# Side-chain edits in a minibinder against ribosomal protein uL18

The starting design is a 92-residue, four-helix minibinder that lays its first helix across its target, large ribosomal subunit protein uL18. All structures here are computed, and the effects on binding are predictions that no experiment has checked.

Target sequence: MITKVDRNAVRKKRHARIRKKIFGTTERPRLSVFRSNKHIYAQIIDDTKSATIVSASTLDKEFGLDSTNNIEAAKKVGELVAKRALEKGIKQVVFDRGGYLYHGRVKALADAAREAGLEF

Starting binder sequence: HEDYEDMTEEEFEYILEVLRMVMDLKRVHEHMGMPLSDVVEVLENNGVSYRDLRRLLRVLRDEYEYAPSPEIRRIIRFLRRVLREMERLAAQ

Backbone model:
């Protein structure tokens, strides 16, 4: 029954949930992926520091493929981000489906990152 | 402020997921040179509307008043840039 809920209590709980989302507590780095119609972007984030540790995308000079929006491009980005993570001693990550959809290019990126040595 | 408290729990949970996406996109923009037009495209392709982002802005401004921090201020600034880009693209 909605009338039993103290509006001040709801507000305080919501402030706490907002802060938890912003200031993260995840110990393992988080592999986050986004795609646009033209480009694929990946980063590995340390949420405890609000910092990107490594990244890779189809805008990268080392990317090297003509097409930037297909399965092969996604695989290359996955390989690049994984190699860069391993160079910094990061092997275990959490794959973040917070981009909402796990299929096609996103799945191909994740598979390639695993093949290159990331664990998730 | 009043609109913030009138959200259902489902609406609020969704706004928190939008917040996560905006924070991650902010980092992609800053570190990888992702154009703001791509940021907008990603948000729209994931079903995030202009209205959703305006609601997030109100939530963040209220949080800043409650517990100010540089992190929240930077997110608010980025979100305003995203909103302006959406307006620009809509006017084409």

Glutamates early in binder helix 1 form salt bridges with target Arg7, Arg11, Arg14, Arg17 and Lys21. Further along, binder Asp24 pairs with target Arg30, while binder Leu25, Val28 and Met32 cover the target strands bearing Phe34 and Tyr41. Binder helix 2 hydrogen-bonds to the target loop at Ser36 and Asn37, and helices 3 and 4 meet the target around His15, Ile18 and Ile22.

## 1. F12W+D24S+M34W+Y66L

F12W+D24S+M34W+Y66L is predicted to be strongly deleterious. The variant cannot be placed reliably, so its contacts are unknown. Serine lacks the charge with which binder Asp24 pairs with target Arg30, and the tryptophans may crowd the sites of binder Phe12 and Met34, against target Ile18 and Tyr41 respectively. No single edit can be blamed.

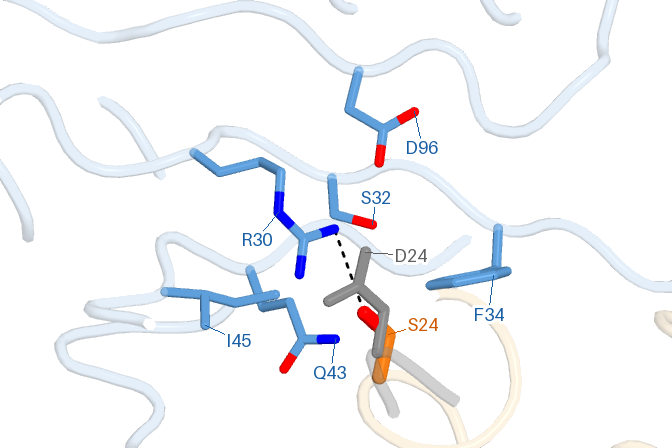
Binder edit D24S, with the old side chain in gray, the new one in orange and target residues, including Arg30, Ser32 and Phe34, in blue. Here and below, any dashes link polar atoms that lie close in one sampled model; a bond that most other predictions lack is treated as absent in the text.

## 2. E5V

E5V is predicted to be neutral. Binder Glu5 forms salt bridges with target Arg7 and Arg11, whereas valine rests against those arginines and target Val10. Nonpolar contact may replace the charge pairing, or the position may simply contribute little. The edit is not kept.

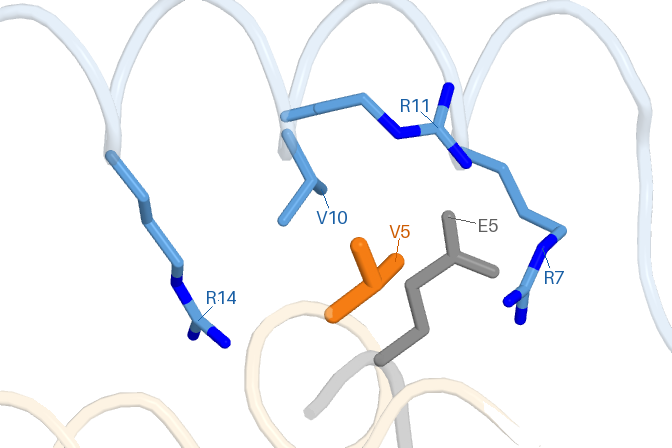
Binder edit E5V with target Arg7, Val10, Arg11 and Arg14.

## 3. E17L+R20F+M21Q+L25E

Together, E17L+R20F+M21Q+L25E are predicted to be strongly deleterious, and no dependable binding arrangement emerges. The edits remove the charges that pair binder Glu17 with target Lys21 and binder Arg20 with target Asp96. They also put polar groups where binder Met21 and Leu25 cover target Phe34. Burying a carboxylate against an aromatic ring is plausibly costly, although this step does not isolate that effect.

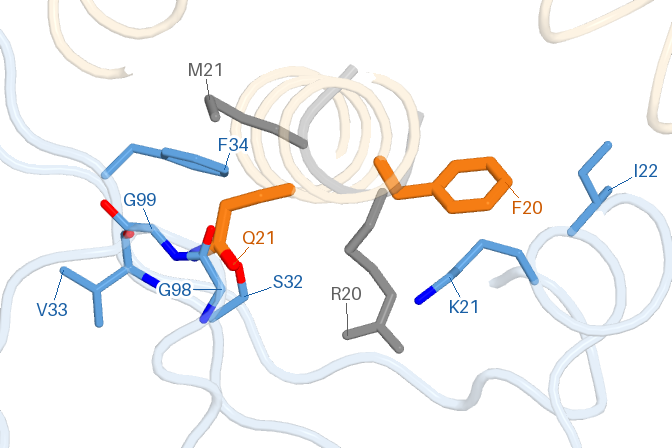
Binder edits R20F+M21Q, overlaid on the earlier design's pose, with target Lys21, Ile22, Ser32 and Phe34.

## 4. A67V

The predicted effect of A67V is neutral. Binder Ala67 lies in a loop and only grazes target Arg19, as does valine. The larger side chain finds no new contact, and alanine stays.

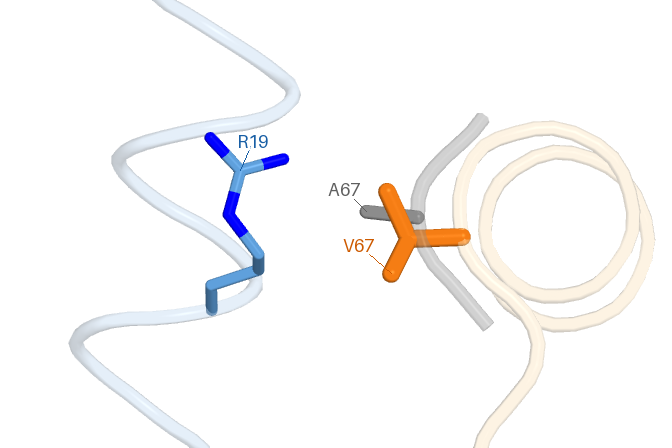
Binder edit A67V beside target Arg19.

## 5. R27S

R27S is predicted to be neutral. Binder Arg27, in helix 1, lies against target Ile45 and Ser50 but brings its positive charge near target Arg30. Serine instead hydrogen-bonds to target Gln43 and Thr52. These bonds and the relief of repulsion may roughly offset the lost packing. The edit is set aside.

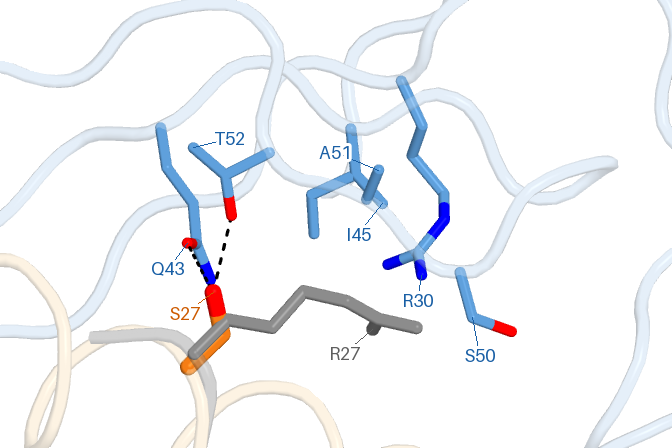
Binder edit R27S among target Arg30, Gln43, Ile45, Ser50 and Thr52.

## 6. D62E

For D62E, the prediction is neutral. Binder Asp62, in helix 3, forms a salt bridge with target Arg11, while the longer glutamate only brushes target His15. That bridge therefore seems dispensable. The starting design remains the best design so far.

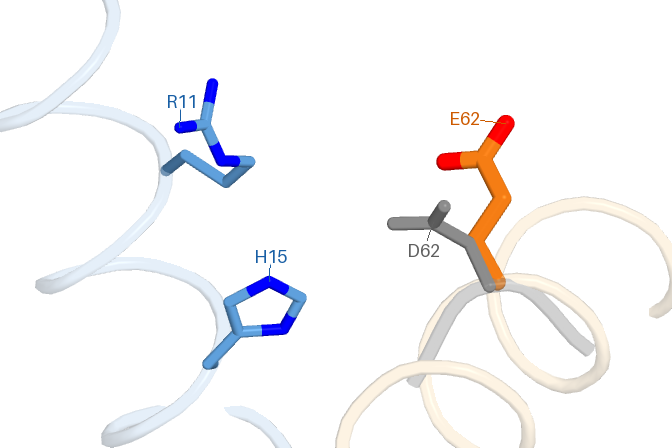
Binder edit D62E with target Arg11 and His15.

## 7. M21I+H31S+G33Y+V42Y

M21I+H31S+G33Y+V42Y is predicted to be deleterious. Binder Ile21 loses the contact that methionine makes with target Phe34. Binder Tyr42 still meets that ring and trades target Ser36 for Tyr100 and a hydrogen bond to the Gly98 backbone. Binder positions 31 and 33 stay marginal, and the salt bridge from binder Glu17 to target Lys21 disappears. The losses may outweigh tyrosine's new contacts, but the edits cannot be judged separately.

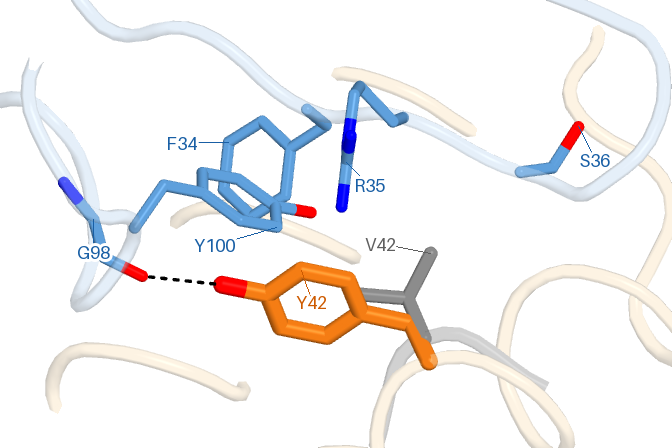
Binder edit V42Y with target Phe34, Ser36, Gly98 and Tyr100.

## 8. Y4D

Y4D is predicted to be neutral. Binder Tyr4 leans on target Arg14 and makes a backbone hydrogen bond to it. Aspartate holds no lasting contact, despite a charge complementary to this basic helix, which suggests that the position adds little. The edit is not carried forward.

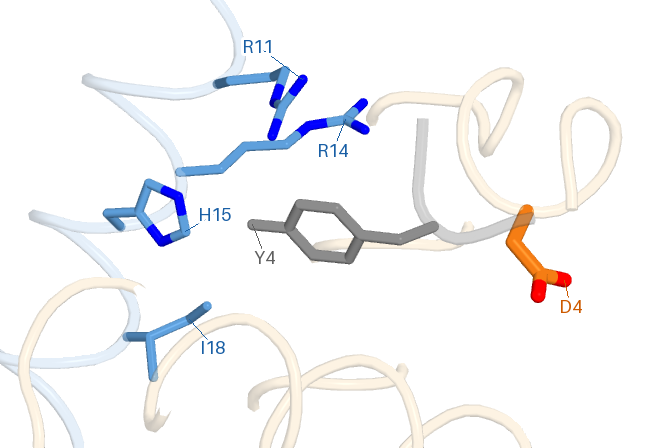
Binder edit Y4D with target Arg11, Arg14, His15 and Ile18.

## 9. M7Q

M7Q is predicted to be beneficial, and the variant becomes the best design so far. Binder Met7, in helix 1, makes a backbone hydrogen bond to target Arg14, whereas glutamine has no stable partner on the target. The binder shifts: its Tyr4 leaves target Arg14, its Glu5 loses the bridge to target Arg7, and its Met32 gains contact with target Ala56 and Ser57. The benefit thus appears indirect, perhaps through closer seating on the target's strands.

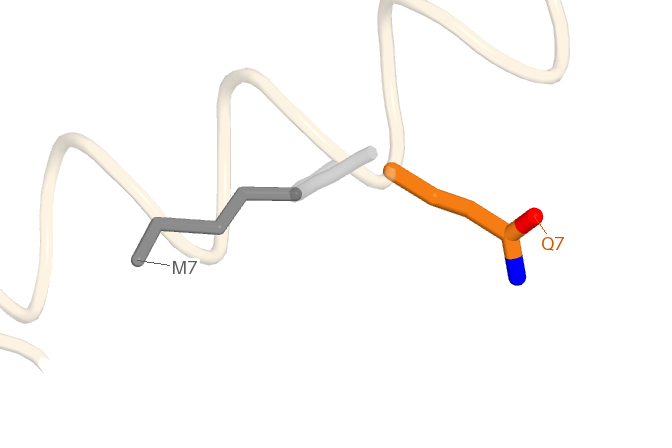
Binder edit M7Q, with the old binder overlaid on the new pose and no target residue near enough to draw.

## 10. E65D

Added to M7Q, E65D is predicted to be neutral. In the current pose, Glu65 of binder helix 3 lies against target Arg11 and forms a salt bridge with it. The shorter aspartate loses this contact, the binder moves, and its Met32 leaves target Ser57. As in step 6, a bridge to target Arg11 seems expendable. Glutamate is retained.

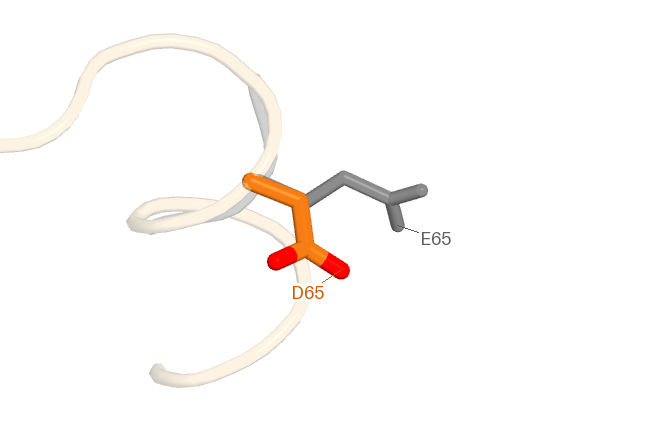
Binder edit E65D, with the old binder superposed on the new pose and no target residue in drawing range.

## 11. H1F

A neutral effect is predicted for H1F. Neither histidine nor phenylalanine at the binder's N-terminus stays in contact with the target, so the more hydrophobic ring presumably has nothing to cover. The edit is dropped.

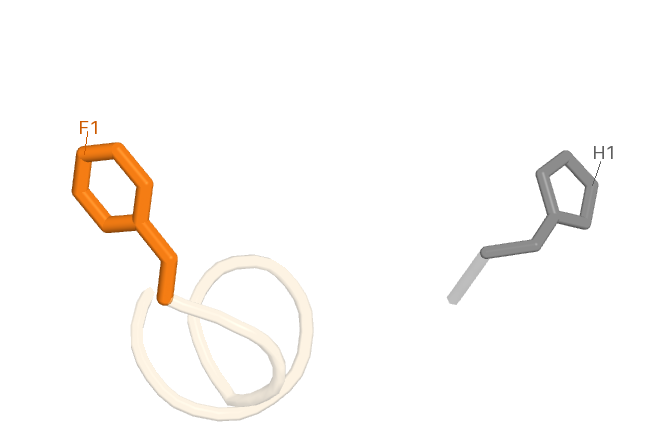
Binder edit H1F, with the old binder placed on the new pose and no target residue close enough to show.

## 12. E63L

E63L is predicted to be beneficial and joins M7Q in the best design so far. Binder Glu63, in helix 3, hydrogen-bonds to target His15 and lies against both it and Ile18. Leucine makes no persistent target contact, and the pose changes, bringing binder Arg55 near the like-charged target Arg14. These contacts do not explain the gain. Leucine favors helices and might act through the binder's own structure.

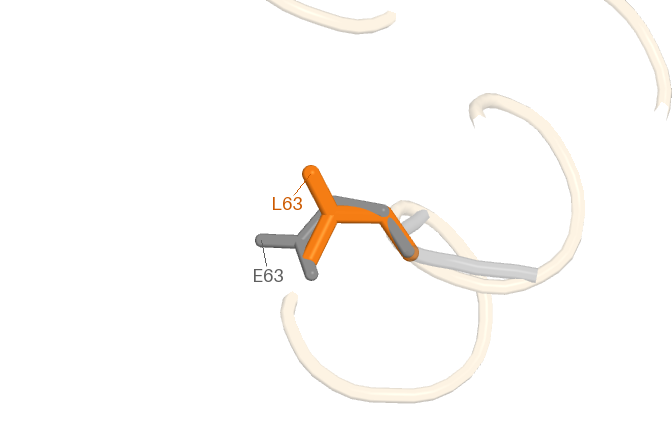
Binder edit E63L, with the old binder overlaid on the new pose and the target too distant to draw.

## 13. Y4I

Y4I is predicted to be neutral and is not kept. By this step binder Tyr4 has no regular contact with the target, and isoleucine makes none either. Together with Y4D, this suggests that the position tolerates quite different side chains.

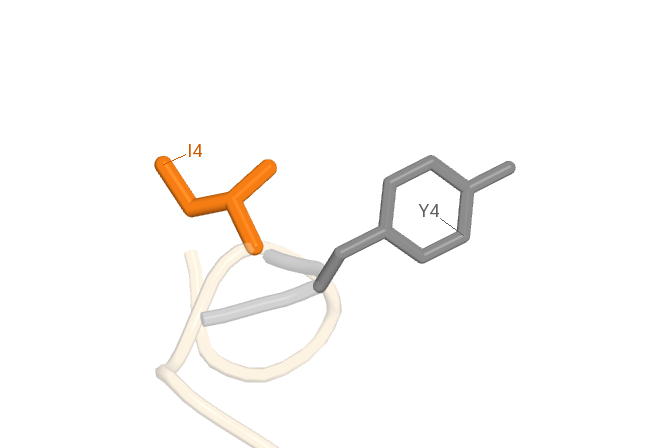
Binder edit Y4I, with the old binder superposed on the new pose and no target residue near enough to appear.

## 14. V18R+D38Y+N46V+D52E

The combination V18R+D38Y+N46V+D52E is predicted to be strongly deleterious, and its placement on the target is uncertain. Of the original binder residues, only Asp38 in helix 2 is firmly engaged, through hydrogen bonds to target Ser36 and Tyr41. A bulky tyrosine is unlikely to reproduce that compact polar fit. Arginine in place of binder Val18 could also disturb the fold, so the cause remains unresolved.

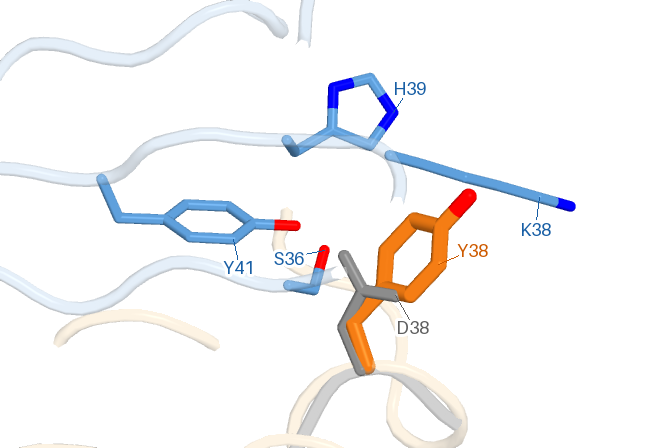
Binder edit D38Y, overlaid on the earlier design's pose, with target Ser36, Lys38, His39 and Tyr41.

## 15. E11G+E13R+R20L+D24E

E11G+E13R+R20L+D24E is predicted to be deleterious. Binder Gly11 loses glutamate's salt bridge to target Arg14. Binder Leu20 loses arginine's bridge to target Asp96 and its hydrogen bond to the target Ile22 backbone. In the shifted pose, binder Glu24 still pairs with target Arg30, and binder Arg13 settles against target Ile18. The lost polar contacts and glycine's tendency to weaken helices are both plausible causes.

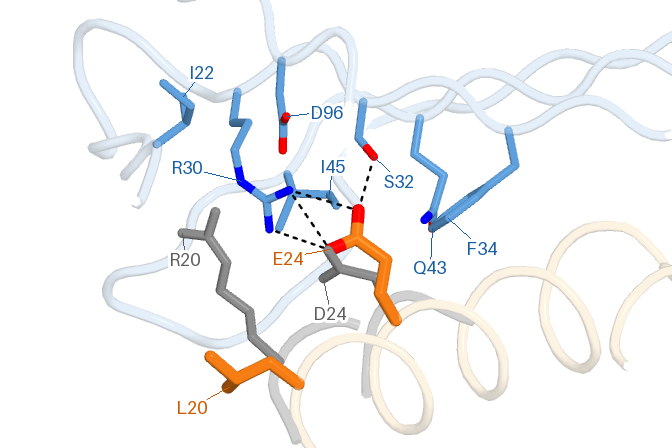
Binder edits R20L+D24E with target Ile22, Arg30, Ser32, Phe34 and Asp96.

## 16. T8S+R27L+H31N+N46L

T8S+R27L+H31N+N46L is predicted to be beneficial, and all four edits enter the best design so far. Binder Asn46, in helix 2, only skims target Gly99 and Tyr100, whereas leucine sits against both and against target Phe34, a good match for this aromatic surface. Binder Asn31 hydrogen-bonds to target Thr52, which histidine merely rests on.

Binder Leu27 removes a positive charge near target Arg30 and makes only light contacts, although removing that charge with R27S is neutral in step 5. Binder position 8 remains off the interface. The new packing and hydrogen bond are reasonable explanations, but no edit can be credited alone.

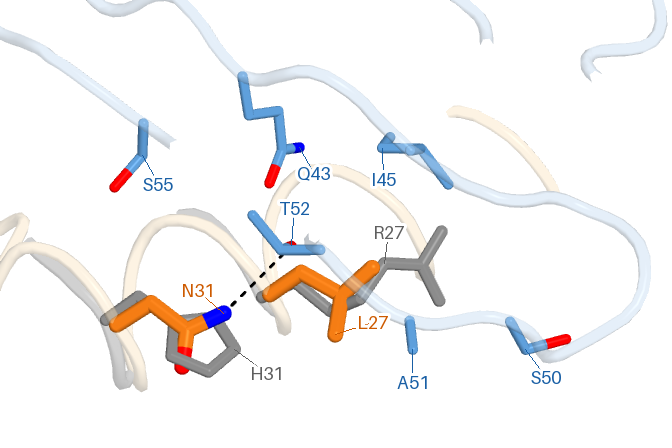
Binder edits R27L+H31N with target Gln43, Ile45, Ser50 and Thr52.

## 17. D3S+Y14W+E17R+M32A

The prediction for D3S+Y14W+E17R+M32A is strongly deleterious. Binder Tyr14 hydrogen-bonds to target Arg17 and lies against it and Ile18, while tryptophan instead meets target Ser50. Reversing the charge of binder Glu17 removes its salt bridge, now with target Arg19. Binder Met32 spans target Tyr41, Ser55 and Ala56, but alanine touches only target Leu59. Binder position 3 stays disengaged. Losses at several points along helix 1 probably combine.

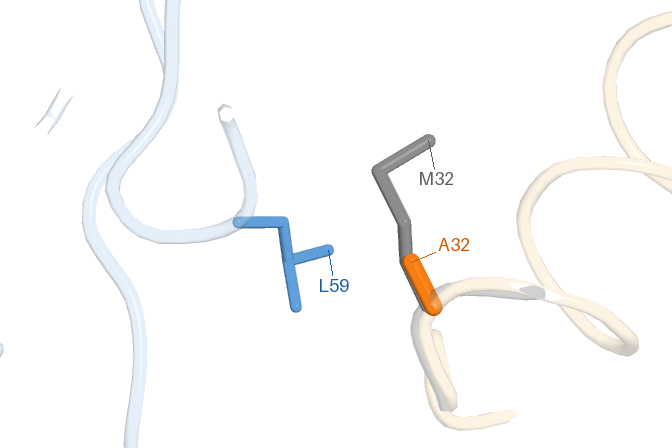
Binder edit M32A with target Leu59, the old binder overlaid on the new pose.

## 18. E17T

E17T is predicted to be neutral and is not adopted. Threonine keeps contact with target Arg19 but cannot form the salt bridge of binder Glu17, and binder Glu10 gains a hydrogen bond to target His15. Loss of that bridge alone is therefore unlikely to account for step 17, although charge reversal could carry its own cost.

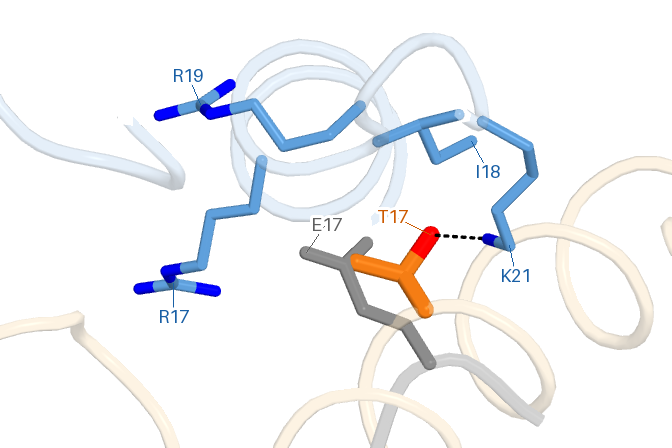
Binder edit E17T with target Arg17, Ile18, Arg19 and Lys21.

## The final design and what the target favors

The best design overall comes from step 16 and carries M7Q+T8S+R27L+H31N+N46L+E63L. It is predicted to be a large improvement on the start, and its interface is modeled with confidence.

Final binder sequence: HEDYEDQSEEEFEYILEVLRMVMDLKLVHENMGMPLSDVVEVLENLGVSYRDLRRLLRVLRDLYEYAPSPEIRRIIRFLRRVLREMERLAAQ

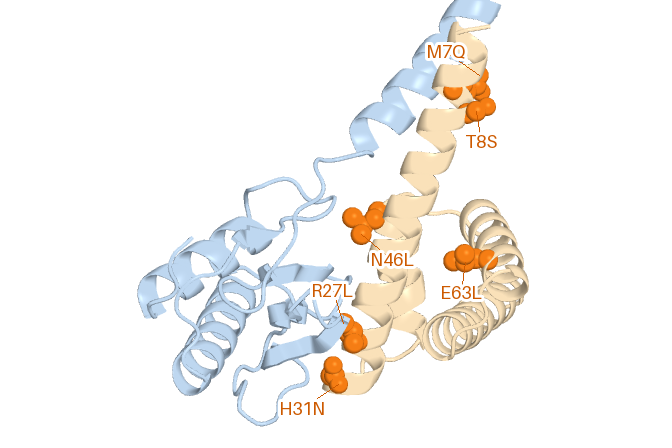
The whole final complex, with the target in pale blue, the binder in pale orange and side chains that differ from the start as orange spheres.

The predictions favor a nonpolar binder surface over target Phe34 and Tyr41. Binder Leu25, Val28, Val42 and Leu46 surround the phenylalanine, with Leu46 extending to target Gly99 and Tyr100, while binder Val28, Met32 and Met34 cover Tyr41. Aliphatic side chains and methionine suit these positions. Variants that put a charge, a large ring or alanine there all fare worse, though always alongside other edits.

Around this patch, the favored design has well-matched polar groups. An acid at binder position 24 pairs with target Arg30, binder Asp38 bonds to target Ser36 and Tyr41, binder Glu41 to target Asn37, and binder Asn31 to target Thr52. Binder Tyr14 engages target Arg17, and binder Arg20 reaches the target Ile22 backbone.

Individual salt bridges to target Arg7, Arg11 and Arg19 appear less important, and edits at binder positions 7 and 63 can help even while giving up direct contacts. The predictions thus favor varying the periphery while preserving the cover over the target's aromatic residues, and they argue against changing several of the central nonpolar or polar contacts at once.